The target is the mycothiol-dependent maleylpyruvate isomerase metal-binding domain-containing protein from Sphaerobacteraceae bacterium, possibly a single domain of it.

Target sequence: MSQHIILPDDVRRAGQICIETLSPARDMNWQRNAAGLDWSCRFTLDHIVGAVTAYAGDLAVRRVEQVEVLRKANAEQSINELLQQVEVASAVLADVCAAAPDDARGYHPSGPADWSGFAAMGCTEILIHTDDICWAFRIEFNVEPELCRRILDRLFPWAPQEGNPWQIMRWATGRGYLEGYESIGPDWEWHSRPLAEWNHGEDHPK

Starting minibinder sequence: MELEAYKLADKVLEENGYDPMEDAGAEDDGEVEPATKDNPIAIYKFIFVKGDKSLVVTIQKDVKSDEDDAKVLSVEKEN

Computed backbone of the complex, before any changes:
Amino acid sequence: MSQHIILPDDVRRAGQICIETLSPARDMNWQRNAAGLDWSCRFTLDHIVGAVTAYAGDLAVRRVEQVEVLRKANAEQSINELLQQVEVASAVLADVCAAAPDDARGYHPSGPADWSGFAAMGCTEILIHTDDICWAFRIEFNVEPELCRRILDRLFPWAPQEGNPWQIMRWATGRGYLEGYESIGPDWEWHSRPLAEWNHGEDHPK
Amino acid sequence: MELEAYKLADKVLEENGYDPMEDAGAEDDGEVEPATKDNPIAIYKFIFVKGDKSLVVTIQKDVKSDEDDAKVLSVEKEN
């Protein structure tokens, strides 16, 4: 059953991982680019907050059309304020996911998603972009395998079942090498729609 | 882990009088040639700018290796 793949509270856990990892780096040069992005580390952190906030709104209103931006970037917020907003955004998305009926759908460009899709996409936005920032600051960053496996099973059902789940997540999002596989690069995709709608081969990269 | 390449670039930056955390900010920091199935070597390029000076450091890493084997391929100075 799809709700056993990812839990609403996993979003809250991902947010906590981000905050704990990046708080010691708050005084680094956040104007430098995050690894592999045209975004500064500061903009990347702001994007995490914005993406997770948008997901919460999209699921909460249960519309299949894009809603107006719920949160605007603020260039004057400190890194500590942005990290507090990660905590808020992740908690809000977790609670919206927990309250949503299993058949509720919200807008996403890759197709209308259910709560488990939004939870897993929220986790991915948080964790993968935390990784992008960590590279820029030379921080060792690894995510526990069970969380990674739950995300992979929901969003990347075509991904390998064997191997290190964090390395598989990095590969699936175009950010790394996985032995035996070609690099995916920037055109990576995930399966936003309910997992039962996954048609083996349509969302799968070659 | 590819973090080794980033740390090696920082060491080269310091050896050339740059501050890794203050002087870095080039758009091309990162992996420019990814490893492939048949070639586990990734190529990283780092461009550091300080005033009218720049330093371009090119580094290779065998991404399958757990050894500290990242290697500087070139260091190019401009102005």
């Amino acid at each position: 059953m799809s709700q056993h793949i990812i839990l609403p509270d996993d979003v809250r856990r991902a947010g906590q991982i981000c905050i704990e990892t990046l708080s010691p780096a708050r005084d680094m040069n956040w104007q430098r680019n995050a690894a592999g992005l045209d975004w500064s580390c500061r903009f990347t952190l702001d994007h995490i907050v914005g993406a997770v906030t948008a997901y919460a709104g999209d699921l909460a209103v249960r519309r299949v059309e894009q809603v107006e931006v719920l949160r605007k970037a603020n260039a004057e917020q400190s890194i500590n304020e942005l990290l507090q907003q990660v905590e808020v955004a992740s908690a809000v998305l977790a609670d919206v996911c927990a309250a949503a009926p299993d058949d509720a759908r919200g807008y996403h460009p890759s197709g209308p998603a259910d709560w488990s899709g939004f939870a897993a996409m929220g986790c991915t936005e948080i964790l993968i972009h935390t990784d992008d920032i960590c590279w820029a600051f030379r921080i060792e960053f690894n995510v526990e395998p069970e969380l990674c496996r739950r995300i992979l099973d929901r969003l990347f059902p075509w991904a390998p079942q064997e191997g290190n789940p964090w390395q598989i997540m990095r590969w699936a999002t175009g950010r790394g090498y996985l032995e035996g596989y070609e690099s995916i690069g920037p055109d990576w995709e995930w399966h936003s729609r309910p997992l039962a709608e996954w048609n083996h081969g349509e969302d799968h990269p070659k | 882990m590819e973090l080794e390449a980033y740390k090696l670039a920082d060491k080269v930056l310091e050896e050339n009088g740059y501050d890794p955390m203050e002087d870095a900010g080039a758009e091309d920091d990162g992996e420019v040639e990814p490893a492939t199935k048949d070639n586990p070597i990734a190529i990283y390029k780092f461009i550091f700018v300080k005033g009218d000076k720049s330093l371009v450091v090119t580094i290779q890493k065998d991404v399958k290796s757990d050894e500290d084997d990242a290697k500087v391929l070139s260091v190019e100075k401009e102005n």

All structures and outcomes described here were computed, and none was measured experimentally.

The first trial made K37F in a binder loop. The starting design had no reliable bound position, so the lysine's partners were unknown. Predicted affinity decreased. The variant also lacked a dependable placement, leaving no contacts to explain the result.

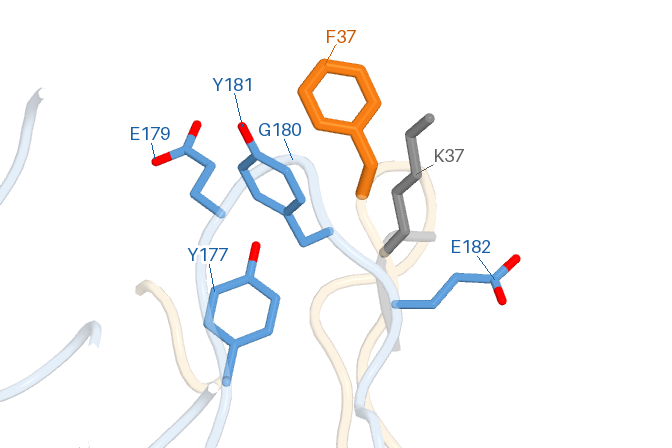
K37F near target Y177 and E179 to E182, with the old side chain gray, the new one orange and target residues blue. In every panel, a dashed line is a polar contact in that particular model; the text goes by what most predictions agree on, which may be fewer bonds.

K64R exchanged one positive side chain for another at a loop position with no established partners. Predicted affinity stayed about level, the binding arrangement remained uncertain, and the starting design was kept.

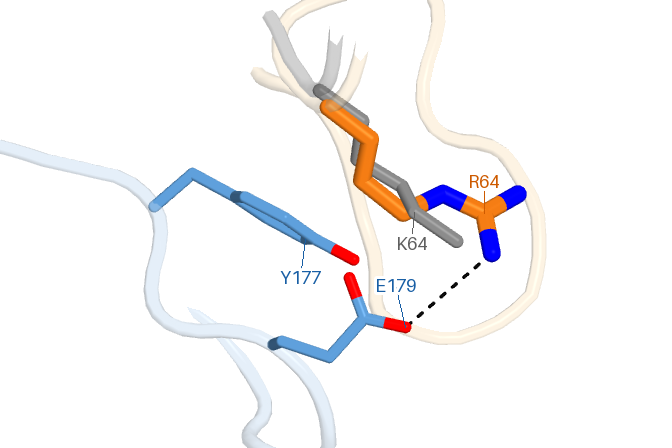
K64R with target Y177 and E179.

E2L+L3A changed two residues in the binder's first helix, neither with known contacts. The pair decreased predicted affinity. It removed a charge and shortened a hydrophobic side chain, but no trustworthy complex emerged to show which mattered.

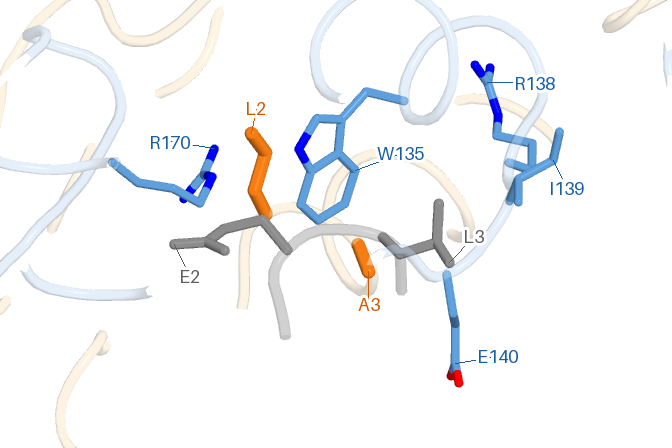
E2L+L3A with target W135, R138, I139, E140 and R170.

A35S+K37Y altered two loop residues whose contacts were likewise undefined. A decrease in predicted affinity followed, again without a settled interface. Both aromatic replacements of binder K37 had now fared poorly, although this one was not tested alone.

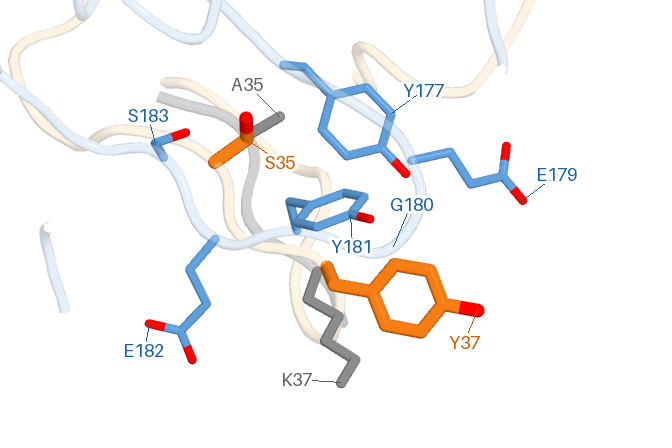
A35S+K37Y with target Y177 and E179 to S183.

L3M replaced the helix leucine, still without assigned partners, with methionine. Predicted affinity increased, and this became the running best. The binder now docked convincingly, with M3 against target W135 and R138. Methionine's unbranched, flexible chain probably fitted the indole ring and arginine stem better than leucine's forked one.

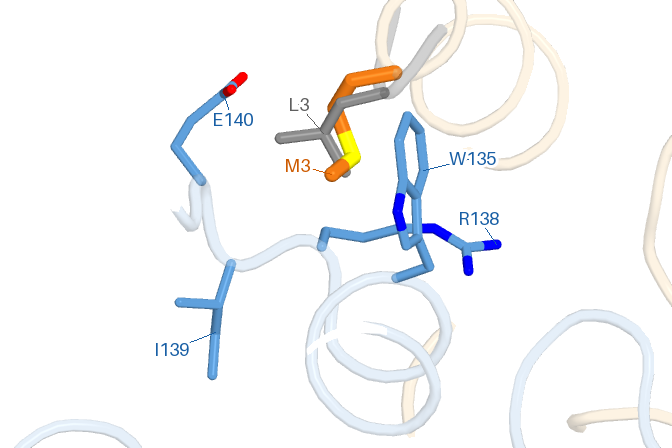
L3M with target W135, R138, I139 and E140.

E2L+A24F+K37Q came next. Binder E2 had grazed target W135, A24 had brushed target R32, and K37 had rested on target G180 and E182. Predicted affinity was essentially unchanged, so the substitutions were dropped. L2 lay against target W135, F24 covered target N29, Q31 and R32, and Q37 met target Y177 while hydrogen bonding to the target backbone at L178, G180 and Y181. These added contacts brought no net benefit, perhaps because burying polar groups carries its own cost.

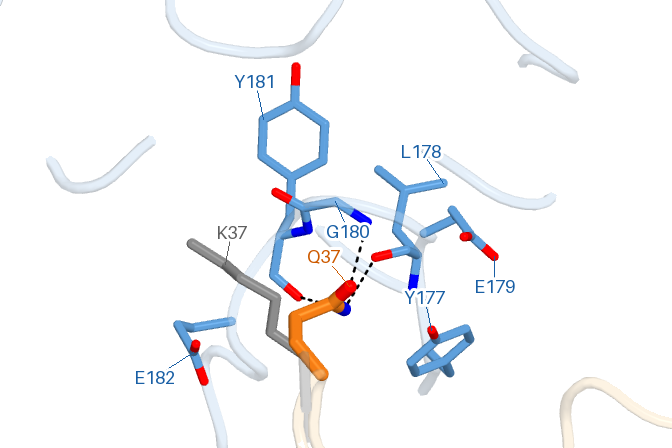
K37Q with target residues Y177 to E182.

Y6N+M21I replaced a helix tyrosine lying against target A35, W135 and R138, and a loop methionine touching target M28. Predicted affinity decreased sharply, and the docking became uncertain. Asparagine could hardly cover the same surface as an aromatic ring, though the branched isoleucine may have contributed too.

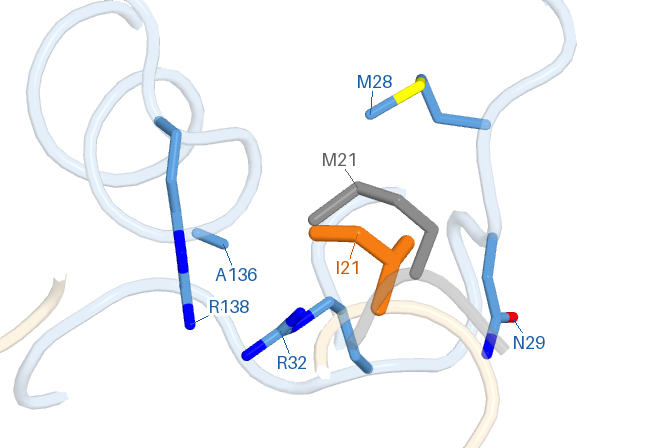
M21I with target M28, N29, R32, A136 and R138.

E2W put a large ring where glutamate had made only glancing contact with target W135. This decreased predicted affinity and left no dependable complex. The earlier contact did little to explain it, but added bulk or lost negative charge could have been responsible.

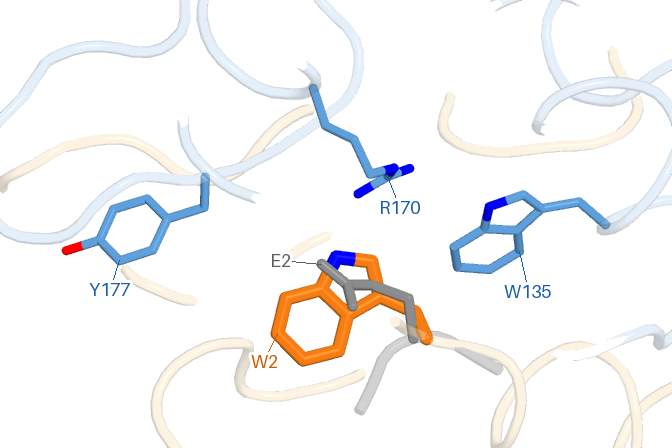
E2W with target W135, R170 and Y177.

E2D+M3V+Y6E changed all three helix residues facing target W135, of which M3 and Y6 also touched target R138. The decrease in predicted affinity was large, and the binder had no clear placement. Every side chain became smaller, which probably stripped away packing around the target tryptophan.

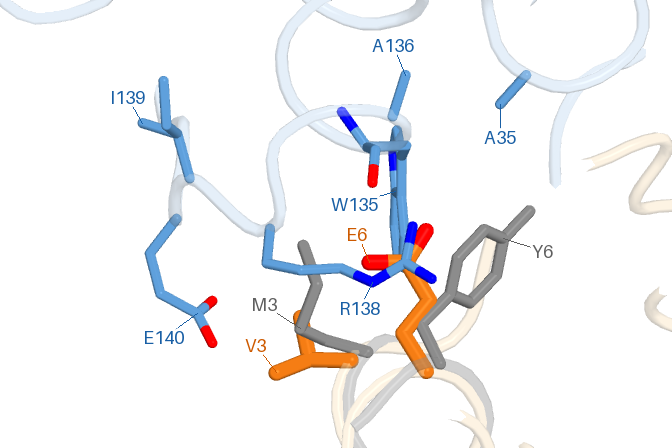
M3V and Y6E, overlaid on the earlier design's pose, with target A35, W135, A136 and R138 to E140.

M21Q+K37G replaced the methionine on target M28 and the lysine on target G180 and E182. Predicted affinity increased, making this the running best. Q21 kept the contact with target M28, while the backbone of G37 hydrogen bonded to target Y177 and to the main chain of target G180 and Y181. Binder T36 gained hydrogen bonds to target E182 and the S183 backbone, whereas binder A35 lost its bond to target S183. Binder E2 also formed a salt bridge with target R170. Glycine's small size and flexibility plausibly let the two loops meet closely, although neither substitution was tested alone.

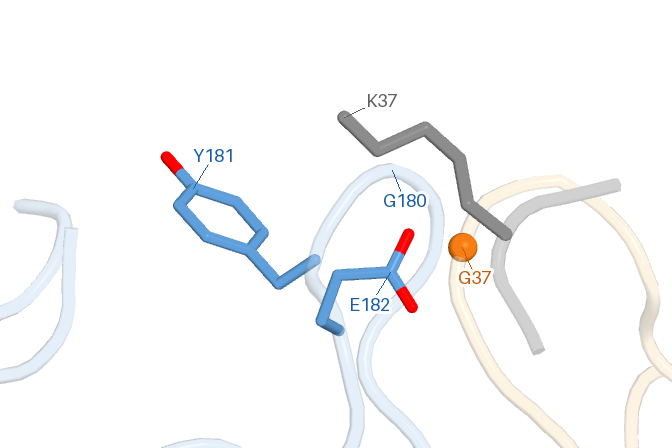
K37G with target G180, Y181 and E182.

D10E+E22Q+N39M involved a helix aspartate salt-bridged to target R138 and two loop residues that skimmed target N29 and Y177, respectively. Predicted affinity decreased steeply, with no reliable complex remaining. Glutamate preserves the charge but reaches farther, so it may have misaligned the salt bridge. The other substitutions could also have been responsible.

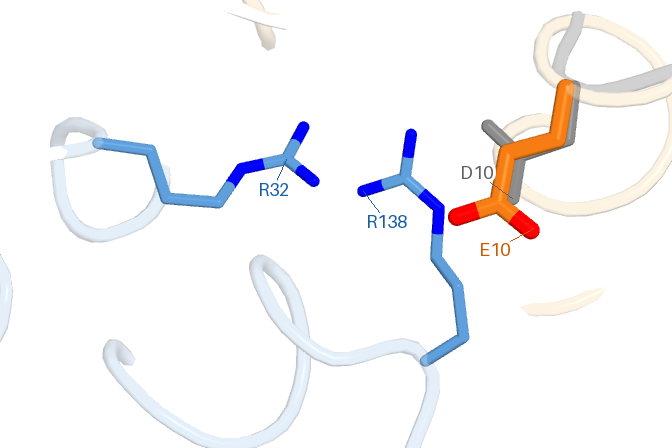
D10E, overlaid on the earlier design's pose, with target R32 and R138.

M3Q+D38E changed the methionine against target W135 and R138 and an aspartate at the fringe of target Y177 and G180. A large decrease in predicted affinity resulted, and the docking lost definition. Glutamine is about as long as methionine, so its polar amide was a likely problem, though D38E could not be excluded.

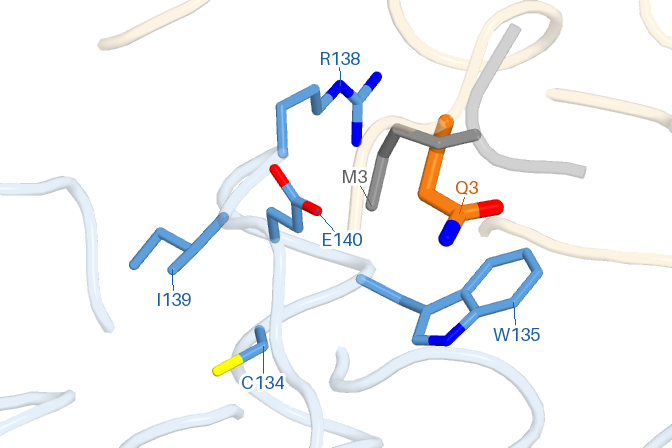
M3Q with target C134, W135 and R138 to E140.

E2F+T36H+K64R altered three polar contacts. Binder E2 had paired with target R170 beside W135, T36 had hydrogen bonded to target E182 and S183, and K64 had lain on target Y177 while pairing with E179. Predicted affinity decreased greatly, and no convincing arrangement survived. Phenylalanine cannot form a salt bridge, and histidine probably could not reproduce threonine's compact hydrogen bonding.

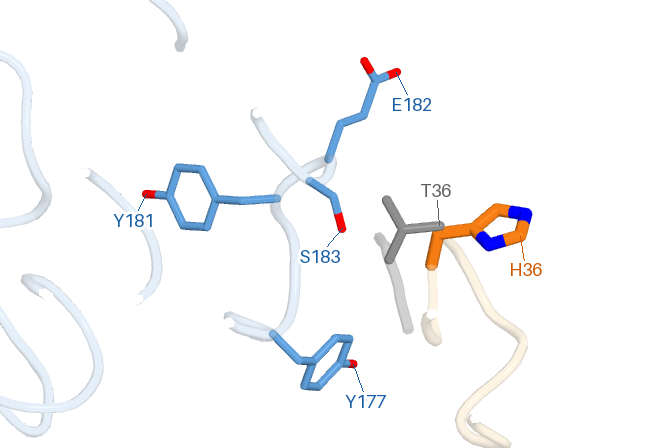
T36H with target Y177 and Y181 to S183.

L13A+A24V+E27D changed one helix residue and two loop residues, none in persistent contact with the target. Predicted affinity increased substantially, and the variant became the running best. A13 and D27 still had no lasting partners, but V24 settled against target R32. Binder Q21 now also packed against and hydrogen bonded to that arginine, and bonded to the backbone of target A136. The loop seemed better seated around the arginine, though the gain could not be assigned to one substitution.

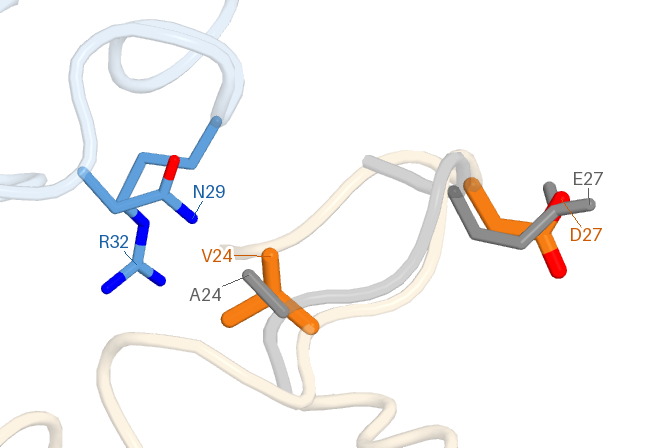
A24V and E27D with target N29 and R32.

M3W+V63E+K64R replaced the methionine on target W135, R138 and E140, a loop valine on target Y177, and the lysine touching target Y177 and E179. Predicted affinity showed a steep decrease. W3 additionally reached target I139 and E63 stayed on target Y177, but R64 kept only faint contact and lost the salt bridge to target E179. Binder T36 lost both hydrogen bonds, and G37 lost its bond to target Y177. The bulkier ring or the new charge beside the target tyrosine may have shifted the binder.

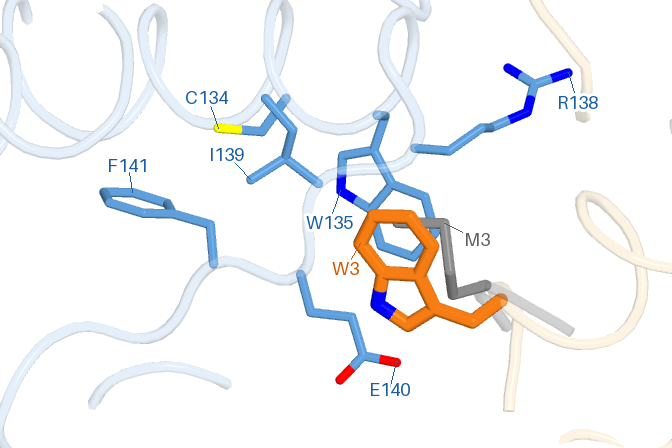
M3W with target C134, W135 and R138 to F141.

A35W enlarged a loop alanine that sat against target Y177. Predicted affinity decreased. The tryptophan spread across target G176, Y177 and S183, but binder T36 lost its hydrogen bonds to target E182 and S183, and G37 lost its bond to target Y177. The ring probably wedged the loops apart.

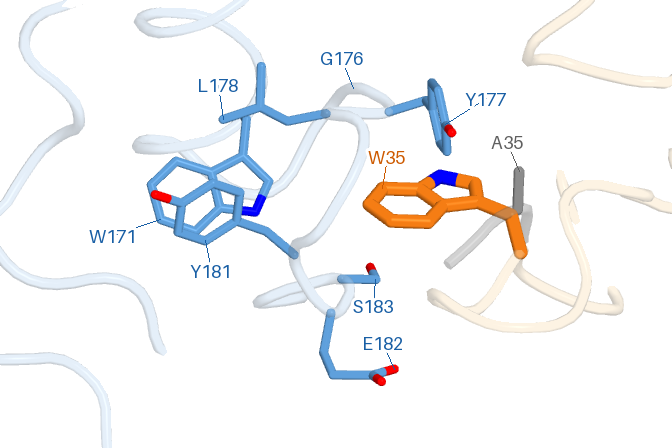
A35W with target W171, G176 to L178 and Y181 to S183.

The best design overall carried L3M+L13A+M21Q+A24V+E27D+K37G, with a confidently modelled interface and a large increase in predicted affinity over the start.

Its sequence: MEMEAYKLADKVAEENGYDPQEDVGADDDGEVEPATGDNPIAIYKFIFVKGDKSLVVTIQKDVKSDEDDAKVLSVEKEN

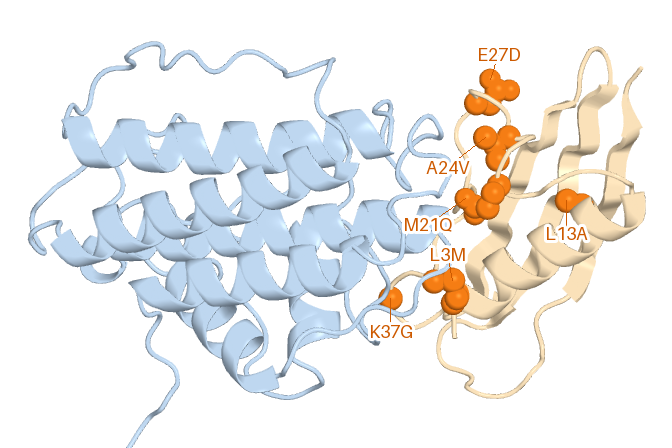
The final complex, with the target pale blue, the binder pale orange and side chains that differ from the start as orange spheres.

The predictions favored a binder that engaged three patches. At target W135 and R138, they favored a flexible hydrophobic residue at binder position 3 and an aromatic one at position 6. Salt bridges surrounded this packing, joining binder E2, K7 and D10 to target R170, E140 and R138, respectively. At target M28, N29 and R32, the preferred loop offered hydrogen bonds from Q21 and the P20 backbone, with a modest hydrophobic side chain at position 24.

Along target Y177 to S183, the predictions favored small residues and close backbone pairing, supplied by binder A35, T36 and G37. Binder P40, V63 and K64 also packed against target Y177, with the lysine pairing with target E179.

They argued against large rings at binder positions 2, 35 and 37. Less certainly, because the substitutions came in groups, they disfavored replacing binder M3, Y6, D10 or T36. Extra contact surface did not help when it came at the expense of the loop's hydrogen bonds.